Q: The target is 2,3-bisphosphoglycerate-dependent phosphoglycerate mutase from Thermaceae, and the binder is an 81-residue minibinder.
Target sequence: MPADPVQIWWIRHGESDSNAGARTASAAAPVLTERGWQQARALLQAVDRAPDLVVTSPFIRTQQSAQPLLQRFPGVRKEEWPIQEFTELSFANRNHTSGLERLPLLEEYWSRLDPDYLDGEGAETFRNLMARVEETVGRMRRLEGFTLLFGHGLFMRALLWWLLAQPERIDGAAMRRYALFHEALWIPNAAIVRMQLVEGRLFWSSPDVSHLAQIPPAPVNDAEA
Starting binder sequence: MKAIVIIVDEDKNLDEKLKEIIKKVKEELKEYPDYDVPPIEVEDLDSKILEKLLEALDLKEGDIVLIFDGDGELIKRIVIE

Structure prediction before any mutation:
């Protein structure tokens, strides 16, 4: 019998307090809301067999989102990868701001189209985001079996965009094209993007939210963080 | 030059059909031996979403977009001019 294709499921973390409009001290600080925990538990409806590996980012909200599955499958190997969310803005001068309060600064950031702009301490450049994406794809190509990766909205879309666009250079035009892709492809909290590695190619499907059907919709538009 | 492969599978059975679809895609791609092919699967292909995706991908003259259905049959070919 031929070996089954490598299965890689990307899961955006459940709703966080920052997604729900709460102020936050840093990019890493947001935690799941009660709705986010409901979403994380609903993943049990979609994941019906033990994964061989569960990967989270360094940010607590991905670790929380994985927790119901890790409790369901207590022997599963776990790793932490540098797949944390893109941190456009420094929080050094903006601690305890909400996503709505940061929107004008994010608009300014993205209007620069400068992949090497660094907003300050704790922020990262767009070029560094893409370097993390490229390294992550390299790790993914070495995976075997069935892996769940708990990630973040901007990072996941950057990875998908990089796979499709294959940009020759990470310049301002690339940033603008990523921004168009990001707008065109929304990934809801706790959505699953299923990938298969078949004959050296990574196939992926649109975000699946069918496991979330019984969870009431959020009253507030999701923020990326 | 690149070829963007889009598979429209309204039944969401792609996991079960993927090997057969890849075989049919590879048959079509024999006419384009120098193309690199990053496939994408979508449930539905609204024209506005397609336009944004194509703009985001920086497609150049000579690139192609191949659209297949969930049975692996080619239903549309777009050559970028």
């Amino acid at each position: 019998m031929p070996a089954d294709p490598v299965q890689i499921w990307w899961i955006r973390h459940g709703e966080s307090d920052s997604n729900a409009g709460a102020r936050t001290a840093s990019a890493a600080a947001p935690v799941l809301t009660e709705r986010g925990w409901q979403q994380a538990r609903a993943l049990l409806q979609a994941v019906d067999r033990a994964p061989d590996l569960v990967v989270t980012s360094p940010f607590i909200r991905t670790q929380q989102s994985a927790q119901p599955l890790l409790q369901r499958f207590p022997g599963v190997r776990k790793e932490e990868w540098p797949i944390q969310e893109f941190t456009e803005l420094s929080f050094a001068n903006r601690n305890h701001t909400s996503g709505l309060e940061r929107l004008p600064l994010l608009e300014e950031y993205w209007s620069r189209l400068d992949p090497d702009y660094l907003d300050g301490e704790g922020a990262e450049t767009f070029r560094n985001l893409m370097a993390r994406v490229e390294e992550t794809v390299g790790r993914m190509r070495r995976l075997e079996g069935f892996t769940l990766l708990f990630g973040h909205g901007l990072f996941m879309r950057a990875l998908l965009w990089w796979l499709l666009a294959q940009p020759e250079r990470i310049d301002g035009a690339a940033m603008r094209r990523y921004a168009l892709f990001h707008e065109a492809l929304w990934i809801p909290n706790a959505a699953i993007v299923r990938m298969q590695l078949v004959e050296g190619r990574l196939f992926w499907s649109s975000p699946d939210v069918s496991h979330l059907a019984q969870i009431p919709p959020a009253p507030v538009n999701d923020a990326e963080a | 030059m690149k070829a963007i492969v889009i598979i429209v599978d309204e039944d969401k059975n792609l996991d079960e059909k993927l090997k057969e679809i890849i075989k049919k895609v590879k048959e079509e791609l024999k006419e384009y031996p120098d193309y690199d092919v990053p496939p994408i699967e979508v449930e539905d292909l609204d024209s506005k979403i397609l336009e944004k995706l194509l703009e985001a991908l920086d497609l150049k003259e000579g690139d192609i977009v191949l659209i297949f259905d969930g049975d692996g049959e080619l239903i549309k070919r777009i050559v970028i001019e």
Every structure and binding effect discussed here is computed by a model; none of it has been measured. The first step puts phenylalanine in place of Lys2, glutamate in place of Lys19 and alanine in place of Glu55. On the binder, Lys2 is on the first strand and hydrogen-bonds to the backbone of target Ala165. Lys19, on the first helix, has almost no contact. Glu55, on the second helix, forms a salt bridge with target Arg176 and lies against Leu180. What happens?

A: The triple substitution is predicted to impair binding severely, so the starting design remains the baseline. The model finds no reliable placement for the new side chains, so their contacts cannot be compared. One plausible factor is charge: alanine cannot pair with Arg176 as Glu55 does. The three changes came together, so none can be blamed alone.

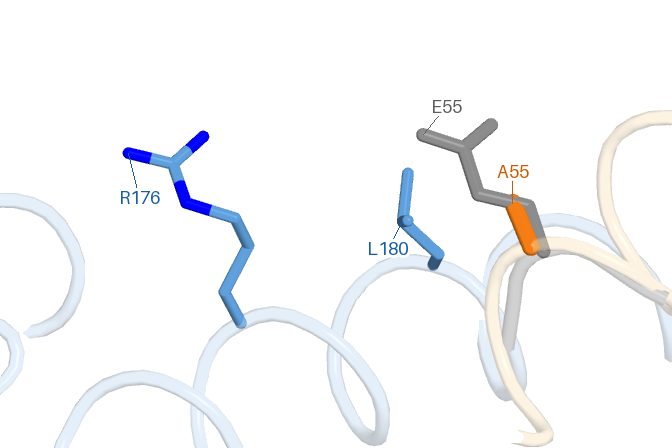
Alanine in place of Glu55, with the old side chain in gray, the new one in orange and target residues Arg176 and Leu180 in blue. Dashes in these pictures mark polar contacts in a single prediction; the text counts only contacts that most of the models share.

Q: Next, lysine in place of Leu18 and isoleucine in place of Ala56. Leu18, on the first helix, packs against target Gln196 and Phe203. Ala56, on the second helix, touches Leu180 and Phe181, and its backbone hydrogen-bonds to Trp161. Do they help?

A: No, this pair ranks lower, and the baseline is unchanged. Again the model settles on no dependable pose. Lysine's charge is probably a poor replacement for leucine beside the aromatic Phe203, but the pair does not show how much each substitution contributes.

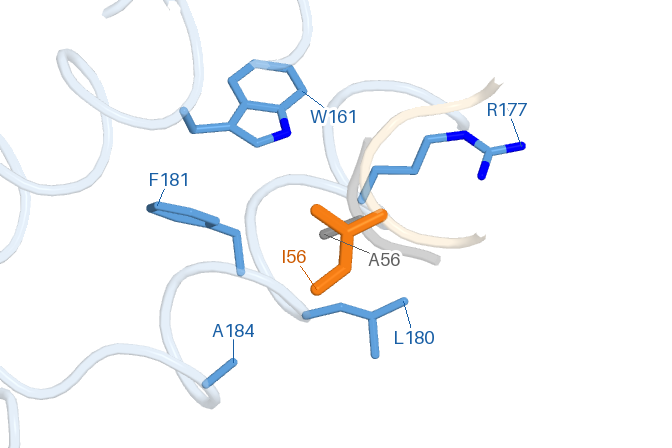
Isoleucine in place of Ala56, near target residues Trp161, Arg177, Leu180, Phe181 and Ala184.

Q: What about tryptophan in place of Pro39 and methionine in place of Leu57? Pro39 is on the second strand, against target Phe203. Leu57, on the second helix, packs on Leu164 and Ala165.

A: Predicted binding is essentially unchanged, and the substitutions are not carried forward. Trp39 still packs on Phe203, while Met57 keeps Leu164 but loses Ala165. The larger aromatic ring seems to bring no net gain, though opposing effects within the pair could be hidden.

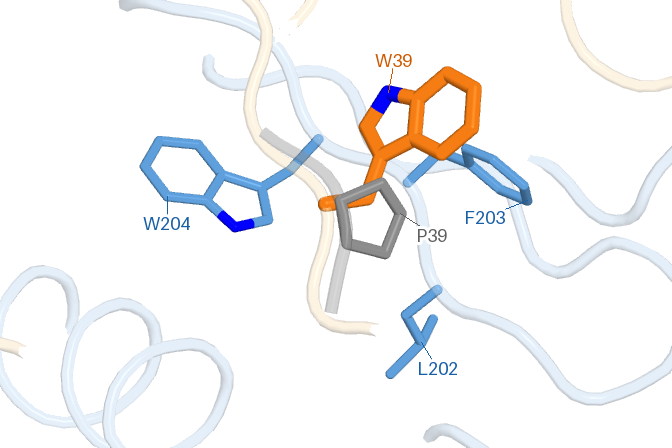
Tryptophan in place of Pro39, near target residues Leu202, Phe203 and Trp204.

Q: The next step puts phenylalanine in place of Leu14 and proline in place of Leu18. Leu14 is in the loop before the first helix and has no lasting contact with the target; Leu18 still packs on Gln196 and Phe203.

A: Predicted binding is improved, and both substitutions join the baseline. Phe14 now packs on Phe203, whereas Pro18 loses steady contact. The second strand also resettles: Val37 reaches Arg201, and Pro39 moves from Phe203 to Leu163 and Leu202. An aromatic side chain at 14 may suit the aromatic Phe203, but this step does not separate its effect from proline's.

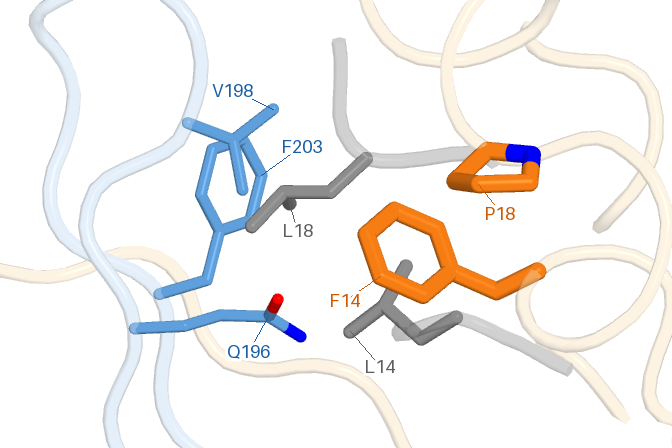
Proline in place of Leu18 and phenylalanine in place of Leu14, near target residues Gln196, Val198 and Phe203.

Q: With Phe14 and Pro18 in the baseline, consider glutamate in place of Val37 and valine in place of Ile40, both on the second strand. Val37 packs on target Arg201. Ile40 packs on Phe203 and pairs through its backbone with Leu202 and Trp204.

A: This step is predicted to impair binding, so neither is kept. Glu37 does form a salt bridge with Arg201, but the binder shifts. Val40 packs on Leu164 and Trp204 without the former backbone pairing, and Pro39 loses Leu163 and Leu202. The new charge pair apparently does not make up for these losses.

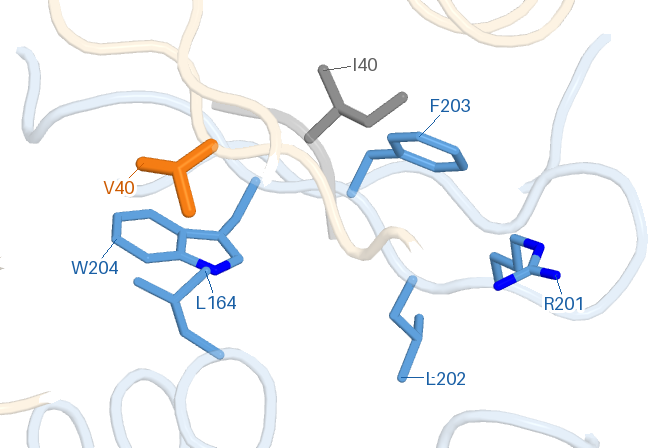
Valine in place of Ile40, near target residues Leu164, Arg201, Leu202, Phe203 and Trp204.

Q: Now three changes around the end of the second helix: aspartate in place of Glu55, isoleucine in place of Leu57 and leucine in place of Asp58. Glu55 now uses its backbone to hydrogen-bond to target Arg177. Leu57 packs on Leu164, Ala165 and Phe181, and Asp58, in the following loop, has a salt bridge with Arg177.

A: The trio ranks lower than the baseline, which stands. Asp55 keeps the backbone hydrogen bond, Ile57 loses Phe181, and Leu58 touches Arg177 without the salt bridge. Losing a negative charge opposite arginine is a likely cost, though not one this step isolates.

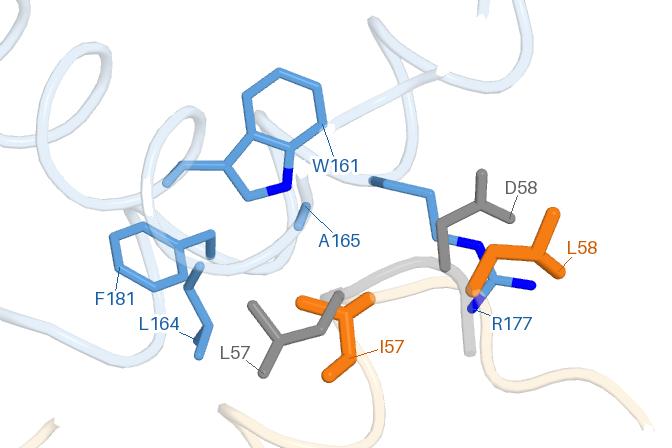
Isoleucine in place of Leu57 and leucine in place of Asp58, near target residues Trp161, Leu164, Ala165, Arg177 and Phe181.

Q: What if large aromatics go in: tryptophan in place of Glu41, tyrosine in place of Glu55 and tryptophan in place of Leu57? Glu41 is on the second strand, against target Trp204; the other two have the contacts just described.

A: Predicted binding is reduced by a large margin, and the baseline does not move. No trustworthy placement emerges for any of the three, so the contacts offer no explanation. Excess bulk is a possible cause, but which residue matters most is unknown.

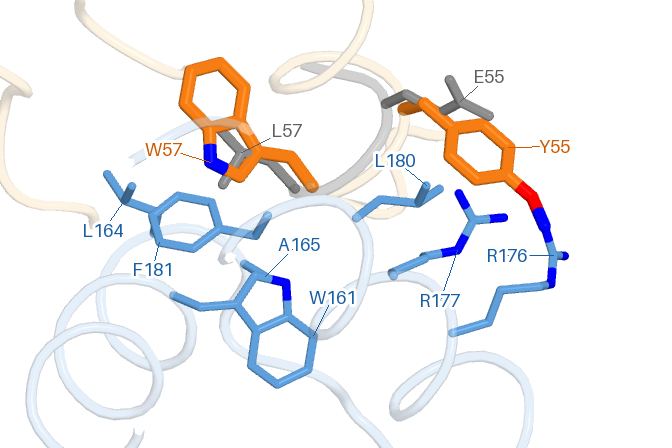
Tryptophan in place of Leu57 and tyrosine in place of Glu55, near target residues Trp161, Leu164, Ala165, Arg176, Arg177, Leu180 and Phe181.

Q: Next, leucine in place of Lys2, together with valine in place of Ile40. Lys2 hydrogen-bonds to the backbone of target Ala165, and Ile40 has its backbone pairing with Leu202 and Trp204.

A: This pair ranks far lower and is dropped. Leu2 has no steady contact, as expected of a side chain that cannot form lysine's hydrogen bond. The pose shifts too: Val40 packs on Leu164 and Trp204, while Val37 and Pro39 lose their contacts. New backbone hydrogen bonds from Asp15, Tyr35 and Asp36 do not rescue the prediction.

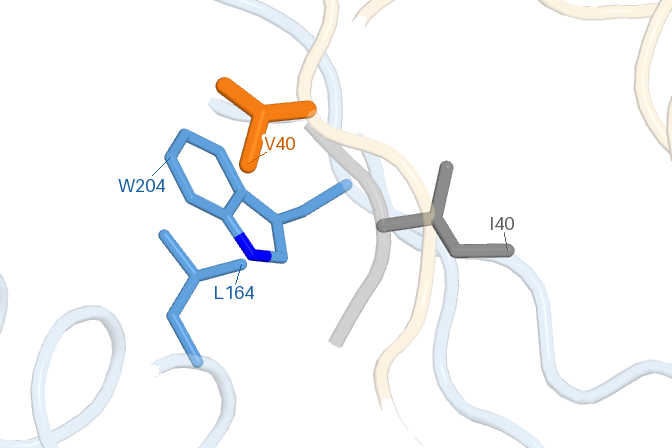
Valine in place of Ile40, with the old binder laid onto the new pose, near target residues Leu164 and Trp204.

Q: Then leucine in place of Ile22, isoleucine in place of Val37 and asparagine in place of Pro38. Ile22, on the first helix, packs on target Val198 and Phe203. Val37 packs on Arg201, and Pro38, next to it on the second strand, packs on Leu164 and Gln166.

A: The trio is predicted to improve binding and becomes part of the baseline. Leu22 keeps Phe203 and exchanges Val198 for Glu199 and Arg201. Ile37 stays on Arg201. Asn38 hydrogen-bonds to Gln166 and to the backbone of Leu164, which proline's side chain cannot do. Phe14 also gains Arg194, Met195 and Trp204. Credit belongs to the group.

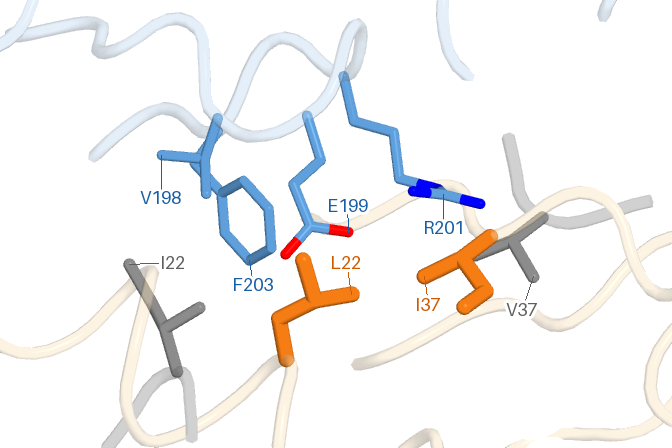
Leucine in place of Ile22 and isoleucine in place of Val37, with the old binder laid onto the new pose, near target residues Val198, Glu199, Arg201 and Phe203.

Q: Does tyrosine in place of Phe14 work, alongside glutamate in place of Leu53? Phe14 now packs on six target residues, from Arg194 to Gln196 and from Phe203 to Ser205. Leu53, on the second helix, packs on Phe181.

A: Predicted binding is far worse, so both are rejected. Tyr14 loses the packing and keeps only a backbone hydrogen bond to Gln196, while Glu53 hardly meets Phe181. A charged group is likely a poor match for that aromatic residue, but the two losses cannot be weighed separately.

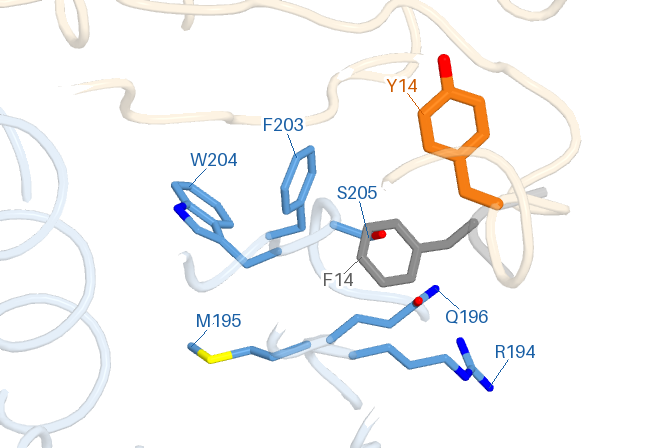
Tyrosine in place of Phe14, near target residues Arg194, Met195, Gln196, Phe203, Trp204 and Ser205.

Q: Now methionine in place of Ile40 and glutamate in place of Lys48. Ile40 packs on target Leu164 and Trp204; Lys48, on the second helix, has no steady contact.

A: The pair ranks higher, and both changes are carried forward. Met40 holds the same two residues, and Glu48 still touches nothing steadily. Elsewhere, Lys12 gains a salt bridge with Asp208 and Leu53 reaches Ala184. Direct contacts at the changed positions therefore do not explain the gain, nor show which substitution produces it.

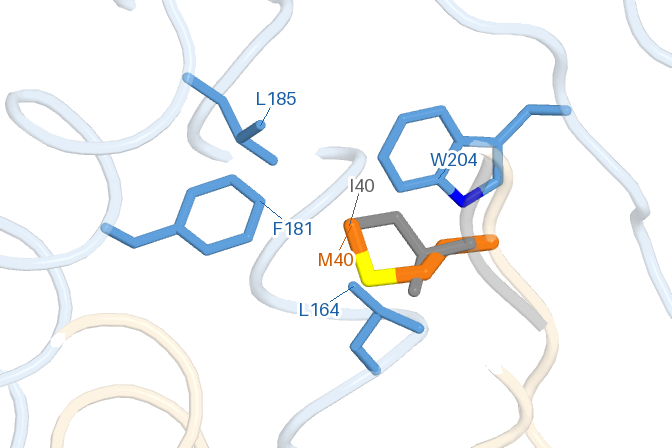
Methionine in place of Ile40, near target residues Leu164, Phe181, Leu185 and Trp204.

Q: What about arginine in place of Glu41 and alanine in place of Asp58? Glu41 pairs through its backbone with target Trp204, packs on Ser205, and its side chain hydrogen-bonds to the backbone of Ser206. Asp58 has its salt bridge with Arg177.

A: This is predicted to impair binding greatly, and the baseline holds. Arg41 retains the packing and pairs through its backbone with Trp204 and Ser206, so little looks wrong there. Ala58 loses the charge pairing with Arg177, a plausible weakness. Lys60 gains a salt bridge with Glu168, evidently not enough to compensate.

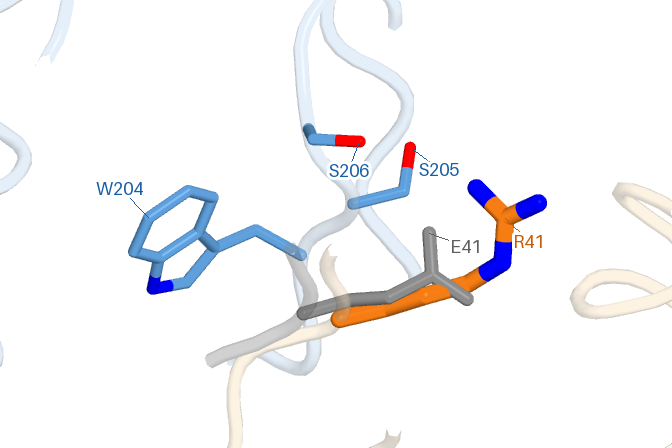
Arginine in place of Glu41, near target residues Trp204, Ser205 and Ser206.

Q: Consider three changes on the second helix: methionine in place of Leu53, isoleucine in place of Ala56 and methionine in place of Leu57. Leu53 packs on target Phe181 and Ala184, Ala56 on Leu180 and Phe181, and Leu57 on Leu164, Ala165 and Phe181.

A: The trio ranks far below the baseline and is discarded. Met53 loses steady contact, Ile56 keeps its packing but not the backbone hydrogen bond to Trp161, and Met57 keeps only Leu164. Phe14 also loses several neighbors. Ile56's extra bulk may disturb the close fit of the helix, but the step does not single it out.

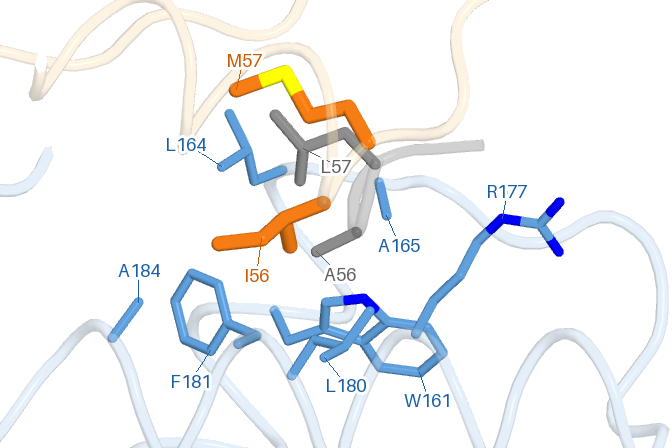
Isoleucine in place of Ala56 and methionine in place of Leu57, near target residues Trp161, Leu164, Ala165, Arg177, Leu180, Phe181 and Ala184.

Q: Next comes a single substitution, leucine in place of Pro18. The proline, on the first helix, packs on target Phe203.

A: Predicted binding is reduced, so Pro18 stays. Because nothing else changes, the effect belongs to this position. Leu18 still packs on Phe203, but Phe14 loses Arg194, Met195 and Gln196. New hydrogen bonds from Asp15, Asp36 and Glu41 do not offset this. Proline's value may lie in helping Phe14 keep its place.

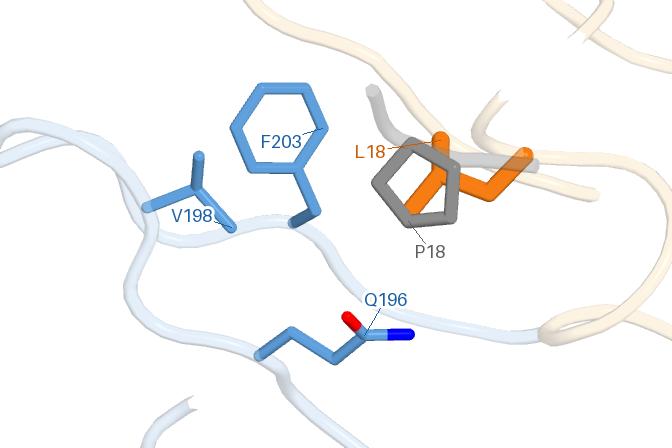
Leucine in place of Pro18, near target residues Gln196, Val198 and Phe203.

Q: Another single substitution: methionine in place of Glu41, which pairs with target Trp204, packs on Ser205 and hydrogen-bonds to the backbone of Ser206.

A: It is predicted to improve binding, and Met41 enters the baseline. The side-chain hydrogen bond goes, but the backbone now pairs with both Trp204 and Ser206, and the packing on Ser205 remains. A flexible, nonpolar side chain may suit this spot better than a charged one.

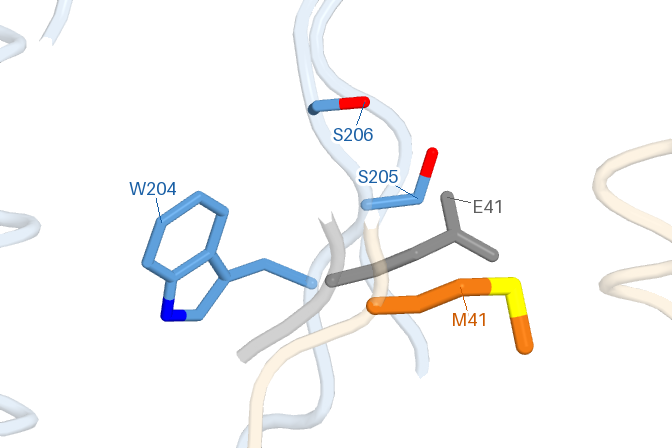
Methionine in place of Glu41, near target residues Trp204, Ser205 and Ser206.

Q: What follows from asparagine in place of Ile4, glutamate in place of Asn38 and glutamine in place of Met41? Ile4, on the first strand, only grazes target Leu164. Asn38 hydrogen-bonds to that residue's backbone, and Met41 has the contacts just given.

A: Predicted binding falls sharply, leaving the baseline as it was. Asn4 is as marginal as Ile4. Glu38 hydrogen-bonds to Gln166 but no longer to the Leu164 backbone, and Gln41 loses the backbone pairing with Ser206. Greater polarity at 41 may be unfavorable, though the three effects remain entangled.

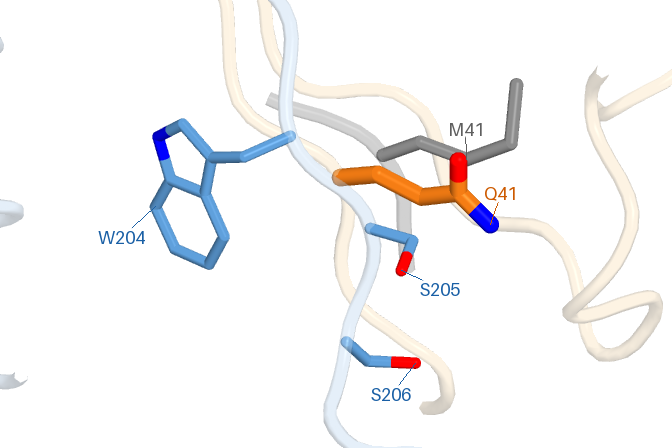
Glutamine in place of Met41, near target residues Trp204, Ser205 and Ser206.

Q: And threonine in place of Ile4, tyrosine in place of Glu55 and alanine in place of Lys60? Glu55 packs on target Leu180, and Lys60, in the loop after the second helix, has a salt bridge with Glu168.

A: The trio ranks lower and is not adopted. Thr4 loses even the slight contact, and Tyr55 still packs on Leu180. Ala60 cannot pair with Glu168, so the lost charge interaction is a reasonable suspect, but not a proven one.

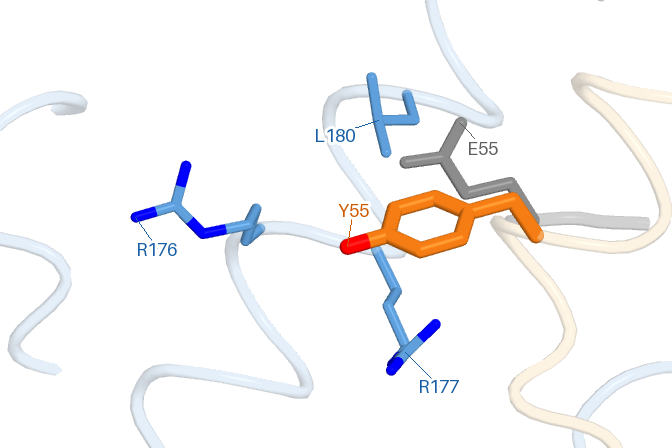
Tyrosine in place of Glu55, near target residues Arg176, Arg177 and Leu180.

Q: Which design is best overall, and how does it differ from the start?

A: The best is the baseline containing Met41, predicted to bind far better than the starting design. It carries Phe14, Pro18, Leu22, Ile37, Asn38, Met40, Met41 and Glu48.
Final binder sequence: MKAIVIIVDEDKNFDEKPKEILKKVKEELKEYPDYDINPMMVEDLDSEILEKLLEALDLKEGDIVLIFDGDGELIKRIVIE

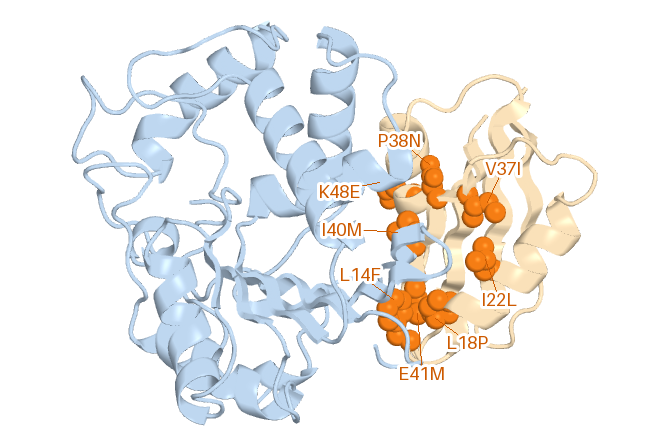
The whole final complex, with the target in pale blue, the binder in pale orange and the side chains that differ from the start as orange spheres.

Q: What does this target want from a binder?

A: The predictions favor a nonpolar surface against the strand residues around Phe203 and Trp204. Phenylalanine at 14 and proline at 18 work well together there; proline over leucine at 18 is supported by a single substitution. Leucine at 22 and isoleucine at 37 belong to an improved group, so their separate value is uncertain.

Along the second strand, methionine at 41 has direct support, while arginine, glutamine and tryptophan appear only in losing combinations. Methionine at 40 and asparagine at 38 also arrive in improved groups. Asparagine's hydrogen bond to the Leu164 backbone looks worth keeping.

On the second helix, the predictions favor leucine at 53 and 57 and small alanine at 56, against Leu164, Ala165, Leu180 and Phe181. Methionine at 57 is neutral in one pair and part of a large loss in a trio. Every change tried at 55 falls in a losing group, so glutamate is the cautious choice.

At the edges, matching charge and polarity seems useful: Lys2 for the Ala165 backbone, Lys26 for Glu199, Asp58 for Arg177 and Lys60 for Glu168. Lys26 is never varied, and the others change only in combinations. The cautions are to avoid charge against Phe181, extra bulk on the second helix, and trading a settled pose for one new salt bridge.